Design review of a minibinder against a ChrR-like cupin

The target was a ChrR-like cupin domain-containing protein, and the binder was a 71-residue miniprotein.

Target sequence: MTAPVSPGMIRTKTGVPLPLVALPQDDLLTVNIDEIPLLEHAMGPGIHIQPLRLDPEKGQVVLMATMAPGCLLPVHYHTGTAEVWTFSGCWKYAEYPDQPQVAGSYLYEPGGSVHTFYCPEDNTEDTVVLLWMEGAQIGFNQDGTLHSINDATSIQHVTETVAVAQGTGPVGYIHGGSAGVIKS

Starting binder: SDDDIYDIDEYTREELIELIAELYDEMGLDVDSPETKELIEEAVNYLQAMAPFAKYYSASQLRVLVRHYAR

Predicted complex (target, then binder):
């Protein structure tokens, strides 16, 4: 085999082409958390976020949340899966008071789940989690009327609004499709 | 009360300033001081900027907000 390697062809270290067609990828898409500003109260009072990837077309959200003692997300329905890795602090669903989430907890919630998220007021530190979420959180007031919708689209707009208010400049999270095969 | 729900769309900026000032007064801050006035402005600016996305808040949520700005 003597054919020249096309742009985007993947080879072993010794130059052997792999038997596959690969995504042309000029760079890795990396977000270093220290380079993402903390967007204060972006998901409600005391709930600060650093978005890592927001994909409105696939409805996917990846973010770090830093949450103050006493914060609350009103009762909400998940249209898709949510996965939460807890690194510090403590949070609970009000509906499951005996099942606190603490450092080292991984929680899986299927689409169709309903719960009320809060951080106990007596926490002695902020609660830090990584959230991966598909779809939306649809929040409700206690009378059953719509409170809010939090999904990739709304979080993207909230991110911009809070970033402007804080004067942080552009927020360098990964946009959906950023690794795409088409360049202009 | 703590169960009260505030609809931000029903408040003028001046009314929000008064509401937030009451919360800082409850915390023991001097609401006439330049430092506390700046904190009030920050909280009110947040509430108005976020209203298109979330406009309903409980008193407990507002207290979390004001504690954060007081650092």

The site on the target spanned a loop from Glu40 to Gly46, strand residues including His48, Leu72 and His147, and a helix bearing His157, Val158 and Thr161. The binder faced it mainly with its second and third helices and the strand between them. All structures were computed, and changes in binding reflect how a structure prediction model rated each interface, not measurement. Each variant was built on the current lead and compared with it.

1. Serine in place of Leu65, in the binder's third helix, was predicted to impair binding. Leucine had rested against the target's His41 and Pro45, whereas the serine variant could not be placed reliably. A small polar side chain probably left those rings poorly covered.

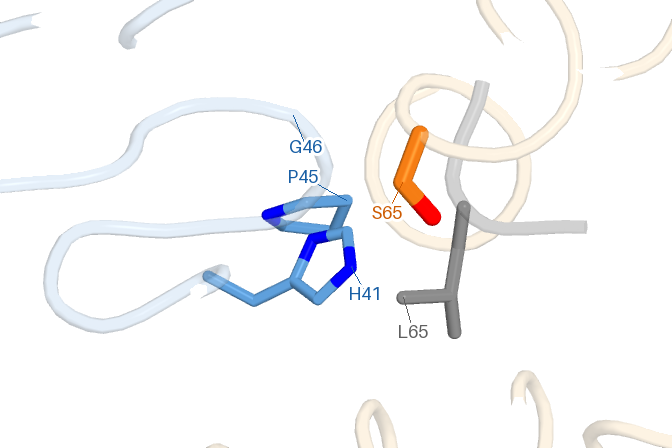
Serine in place of Leu65 near the target's His41, Pro45 and Gly46, with the old side chain gray, the new one orange and target residues blue. Each close-up shows one of several predicted models, with close polar atoms joined by dashes; a bond that most other predictions lack is treated as absent in the text.

2. With methionine in place of Phe53, in the second helix, predicted binding was about unchanged. Both side chains lay against His157, Val158 and Thr161 on the target helix, suggesting that this patch did not require an aromatic ring. Phenylalanine stayed.

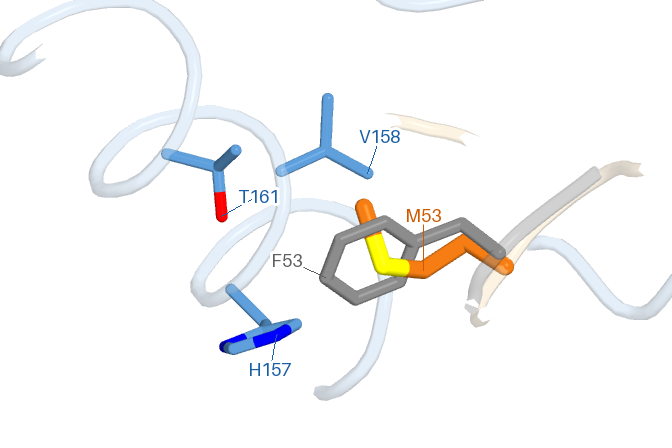
Methionine in place of Phe53, with the target's His157, Val158 and Thr161.

3. Lysine in place of Arg63, in the third helix, ranked level with the current lead and was not kept. The mutation preserved the positive charge, and neither residue made lasting contact with the target.

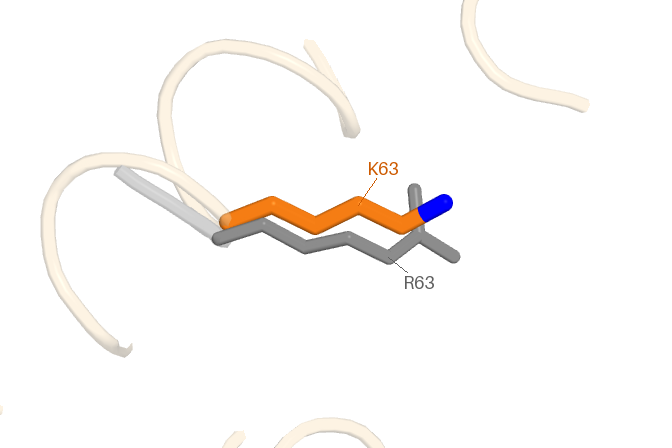
Lysine in place of Arg63, with no target residue close enough to draw.

4. The modelled interaction got weaker with serine in place of Phe53. Phenylalanine had covered the target's His157, Val158 and Thr161, and without it no dependable binding arrangement emerged. Since methionine had been tolerated, the position appeared to need nonpolar bulk.

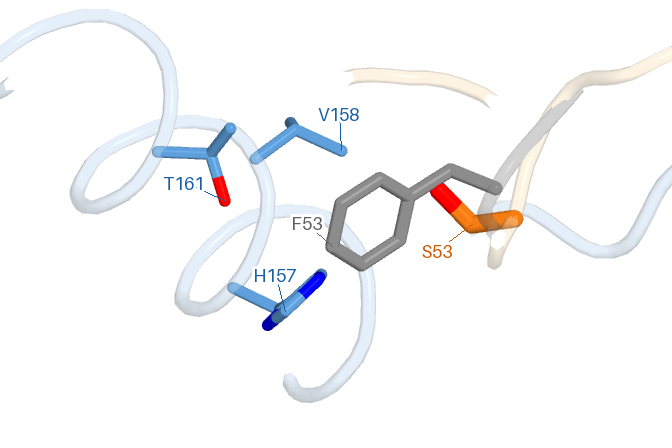
Serine in place of Phe53, with the target's His157, Val158 and Thr161.

5. Glutamate in place of Ile5, in the binder's first strand, was predicted to improve binding, and this variant became the current lead. Isoleucine had made no consistent target contact, but glutamate reached Gln142, and the binder's Met50 also met the target's Ala42. A longer, polar side chain may have suited the glutamine, although no hydrogen bond appeared.

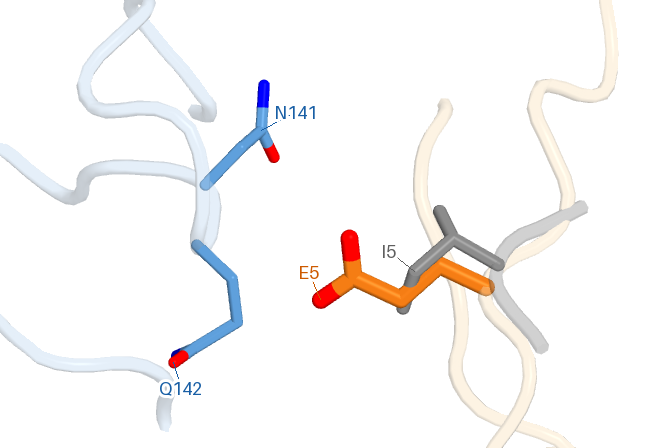
Glutamate in place of Ile5, beside the target's Asn141 and Gln142.

6. Aspartate in place of His68, in the third helix, ranked far higher and was carried forward with Glu5. Histidine had leaned on the target's His41 and His48. Aspartate still touched His41 and now hydrogen bonded to His48, plausibly because a carboxylate readily accepts a bond from a histidine ring. The gain came even though the binder's Val64 lost contact with Pro45 and its Glu42 drew near the target's similarly charged Glu40.

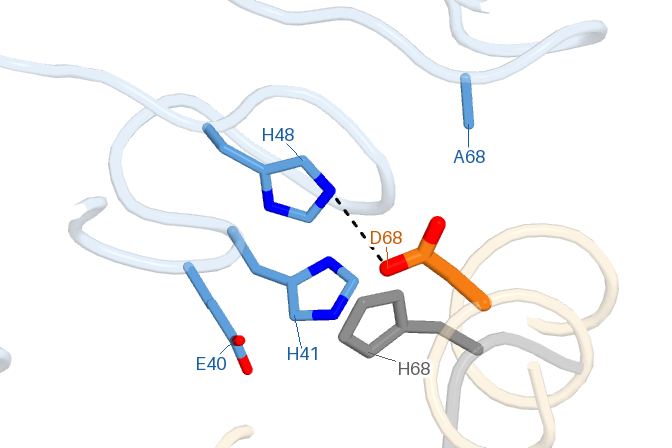
Aspartate in place of His68, among the target's Glu40, His41, His48 and Ala68.

7. A variant with leucine in place of Arg67, also in the third helix, was predicted to bind much worse. Arginine had hydrogen bonded to the backbone of the target's Pro69, while leucine found no stable partner. The shorter hydrocarbon side chain cannot donate such a bond, which likely explained the loss.

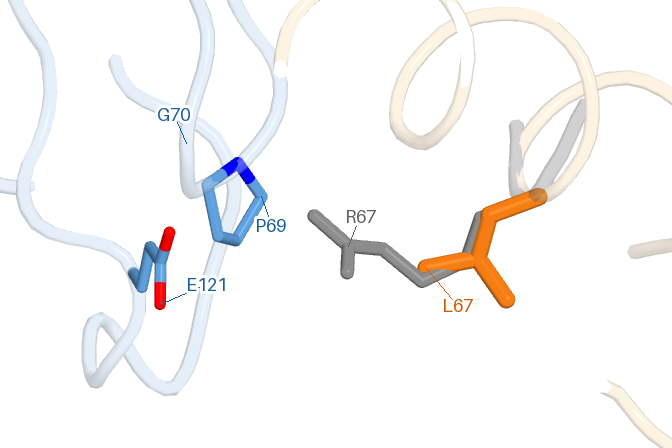
Leucine in place of Arg67, near the target's Pro69, Gly70 and Glu121.

8. Phenylalanine in place of Gln61, earlier in that helix, made the modelled interaction much weaker. Glutamine had both sat against the target's Pro45 and hydrogen bonded to the backbone of Leu72. The variant's position on the target was uncertain, but the ring could not have supplied that bond and may have been too bulky.

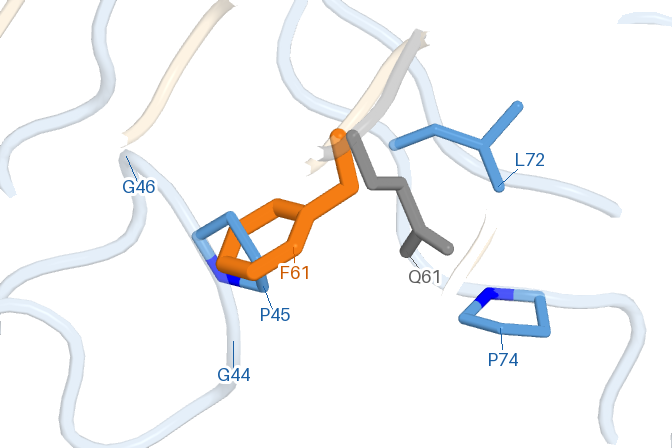
Phenylalanine in place of Gln61, laid onto the earlier design's pose near the target's Pro45, Leu72 and Pro74.

9. Glutamine in place of Leu65 ranked far lower. Leucine's contacts with the target's His41 and Pro45 gave way to a complex that could not be modelled with confidence. Glutamine is much closer to leucine in size than serine is, so the two results together pointed to a need for a nonpolar side chain.

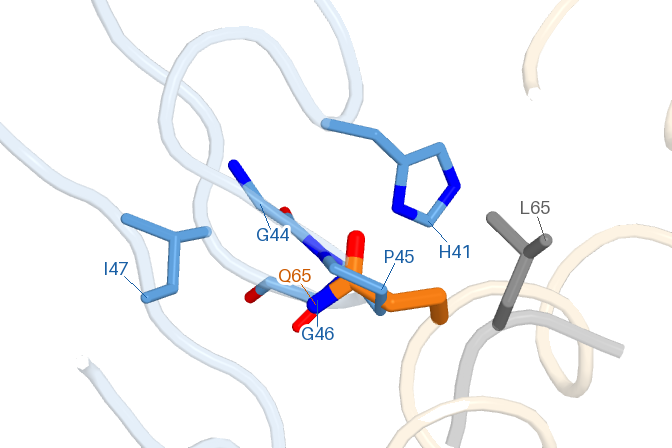
Glutamine in place of Leu65, laid onto the earlier design's pose near the target's His41, Pro45 and Ile47.

10. Glycine in place of Met50, in the second helix, was predicted to impair binding severely. Methionine's contact with the target's Val158 vanished. The binder's Ala54 gained a contact with His147, but Phe53 left Thr161, Tyr56 lost its backbone hydrogen bond to His147, and Gln61 lost its bond to Leu72. Removing the side chain, and perhaps loosening the helix, seemed to unsettle the wider interface.

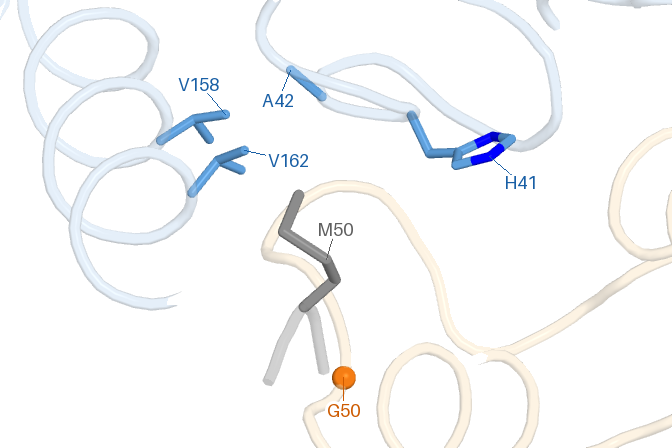
Glycine in place of Met50, with the target's His41, Ala42, Val158 and Val162.

11. With tyrosine in place of Met50, the design was predicted to bind far worse. Tyrosine kept the contact with the target's Val158 and added Val162, and the binder's Glu42 moved away from Glu40. However, Phe53 again lost Thr161, and Arg67 lost its bond to Pro69. The rigid ring may have displaced the binder, so this space seemed to suit a side chain of intermediate size.

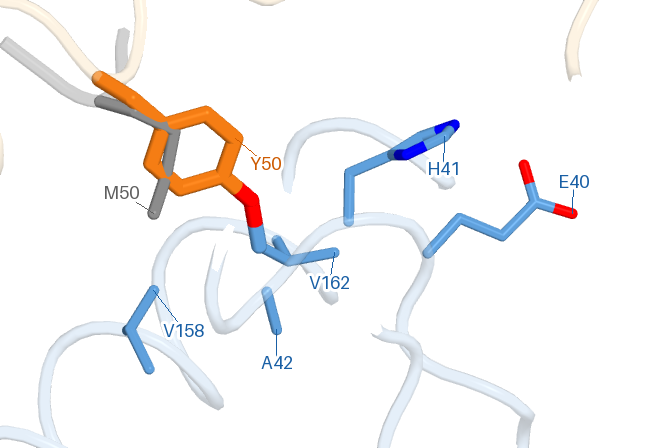
Tyrosine in place of Met50, with the target's His41, Ala42, Val158 and Val162.

12. The modelled interaction weakened sharply with phenylalanine in place of Tyr46, in the second helix. Tyrosine had lain against the target's His41 and hydrogen bonded to its backbone, whereas the variant had no trustworthy placement. Only the hydroxyl had been removed, which implicated that bond.

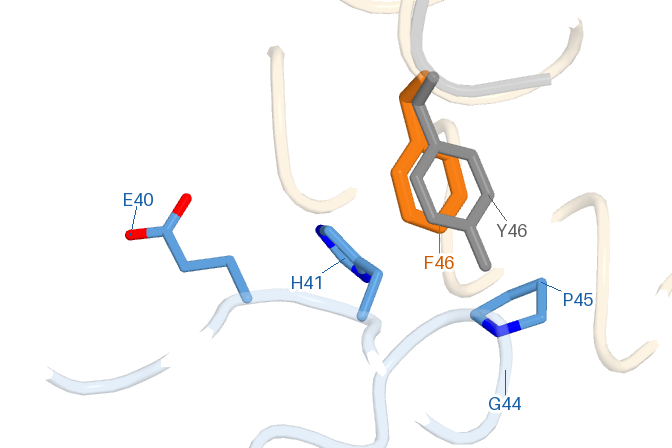
Phenylalanine in place of Tyr46, laid onto the earlier design's pose near the target's Glu40, His41 and Pro45.

13. Asparagine in place of Tyr69, in the third helix, was predicted to bind better and joined Glu5 and Asp68 in the current lead. Tyrosine had simply touched the target's His41. Asparagine kept that contact and added a hydrogen bond to the histidine, the probable source of the gain.

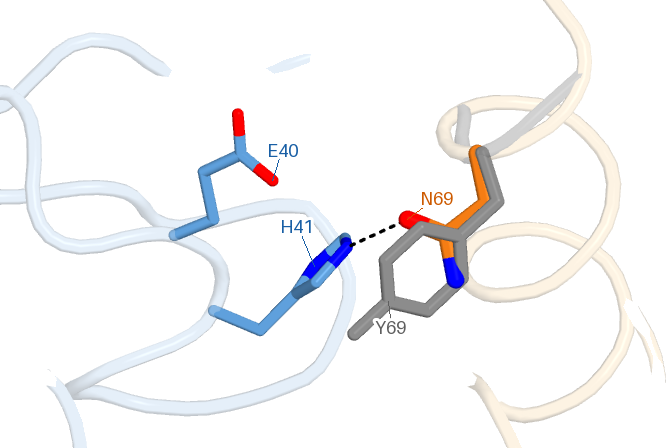
Asparagine in place of Tyr69, beside the target's Glu40 and His41.

14. Leucine in place of Met27, in the first helix, left predicted binding essentially the same. Neither hydrophobic residue engaged the target steadily, and methionine was retained.

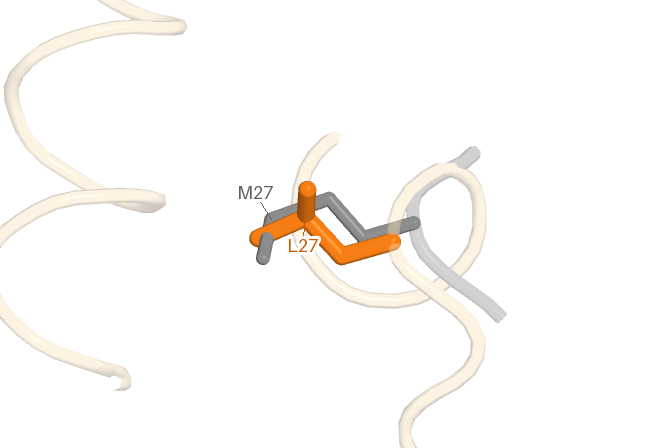
Leucine in place of Met27, with no target residue close enough to draw.

15. Lysine in place of Glu38, in the second helix, ranked about the same and was not adopted. The charge was reversed, but neither side chain had a regular partner on the target.

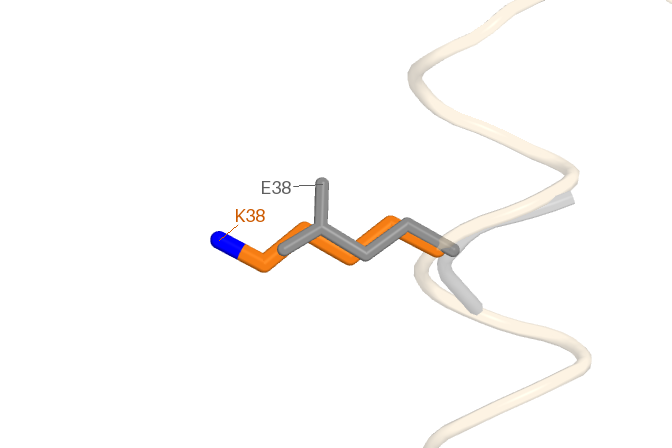
Lysine in place of Glu38, with no target residue close enough to draw.

The best design overall was variant 13, carrying Glu5, Asp68 and Asn69. It ranked far above the starting binder, and its interface was predicted with confidence.

Final binder: SDDDEYDIDEYTREELIELIAELYDEMGLDVDSPETKELIEEAVNYLQAMAPFAKYYSASQLRVLVRDNAR

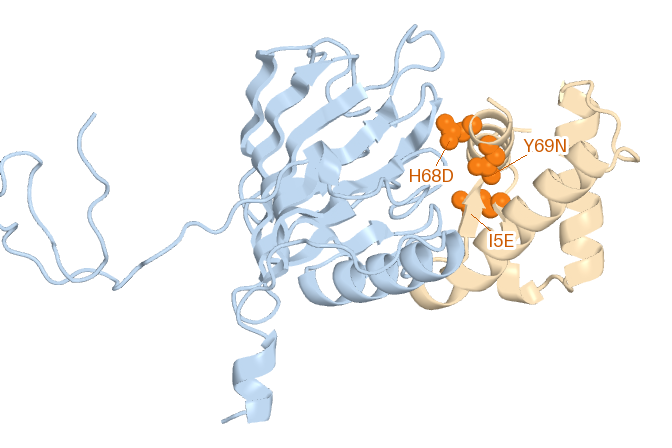
The whole final complex, with the target pale blue, the binder pale orange and side chains that differ from the start as orange spheres.

For this target, the predictions favored a binder that surrounded His41 with Tyr46, Leu65, Asp68 and Asn69. That called for a hydroxyl-bearing ring at position 46, a nonpolar side chain at 65, and short polar residues at 68 and 69 bonding to the target's His48 and His41. The binder's Gln61 and Arg67 supplied hydrogen bonds to the target backbone at Leu72 and Pro69, and in the final model Arg67 also formed a salt bridge with Glu121. The target helix was best met by methionine at binder position 50 and phenylalanine or methionine at 53. Glutamate was favored at position 5, though its contact with Gln142 was absent from the final model. The binder's Tyr56, Tyr57, Val64 and Arg71 also touched the target but went untested, while the mutations at 27, 38 and 63 made little difference.

The predictions argued against polar replacements at 65, serine at 53, glycine or tyrosine at 50, and nonpolar replacements that removed the hydrogen bonds at 46, 61 or 67.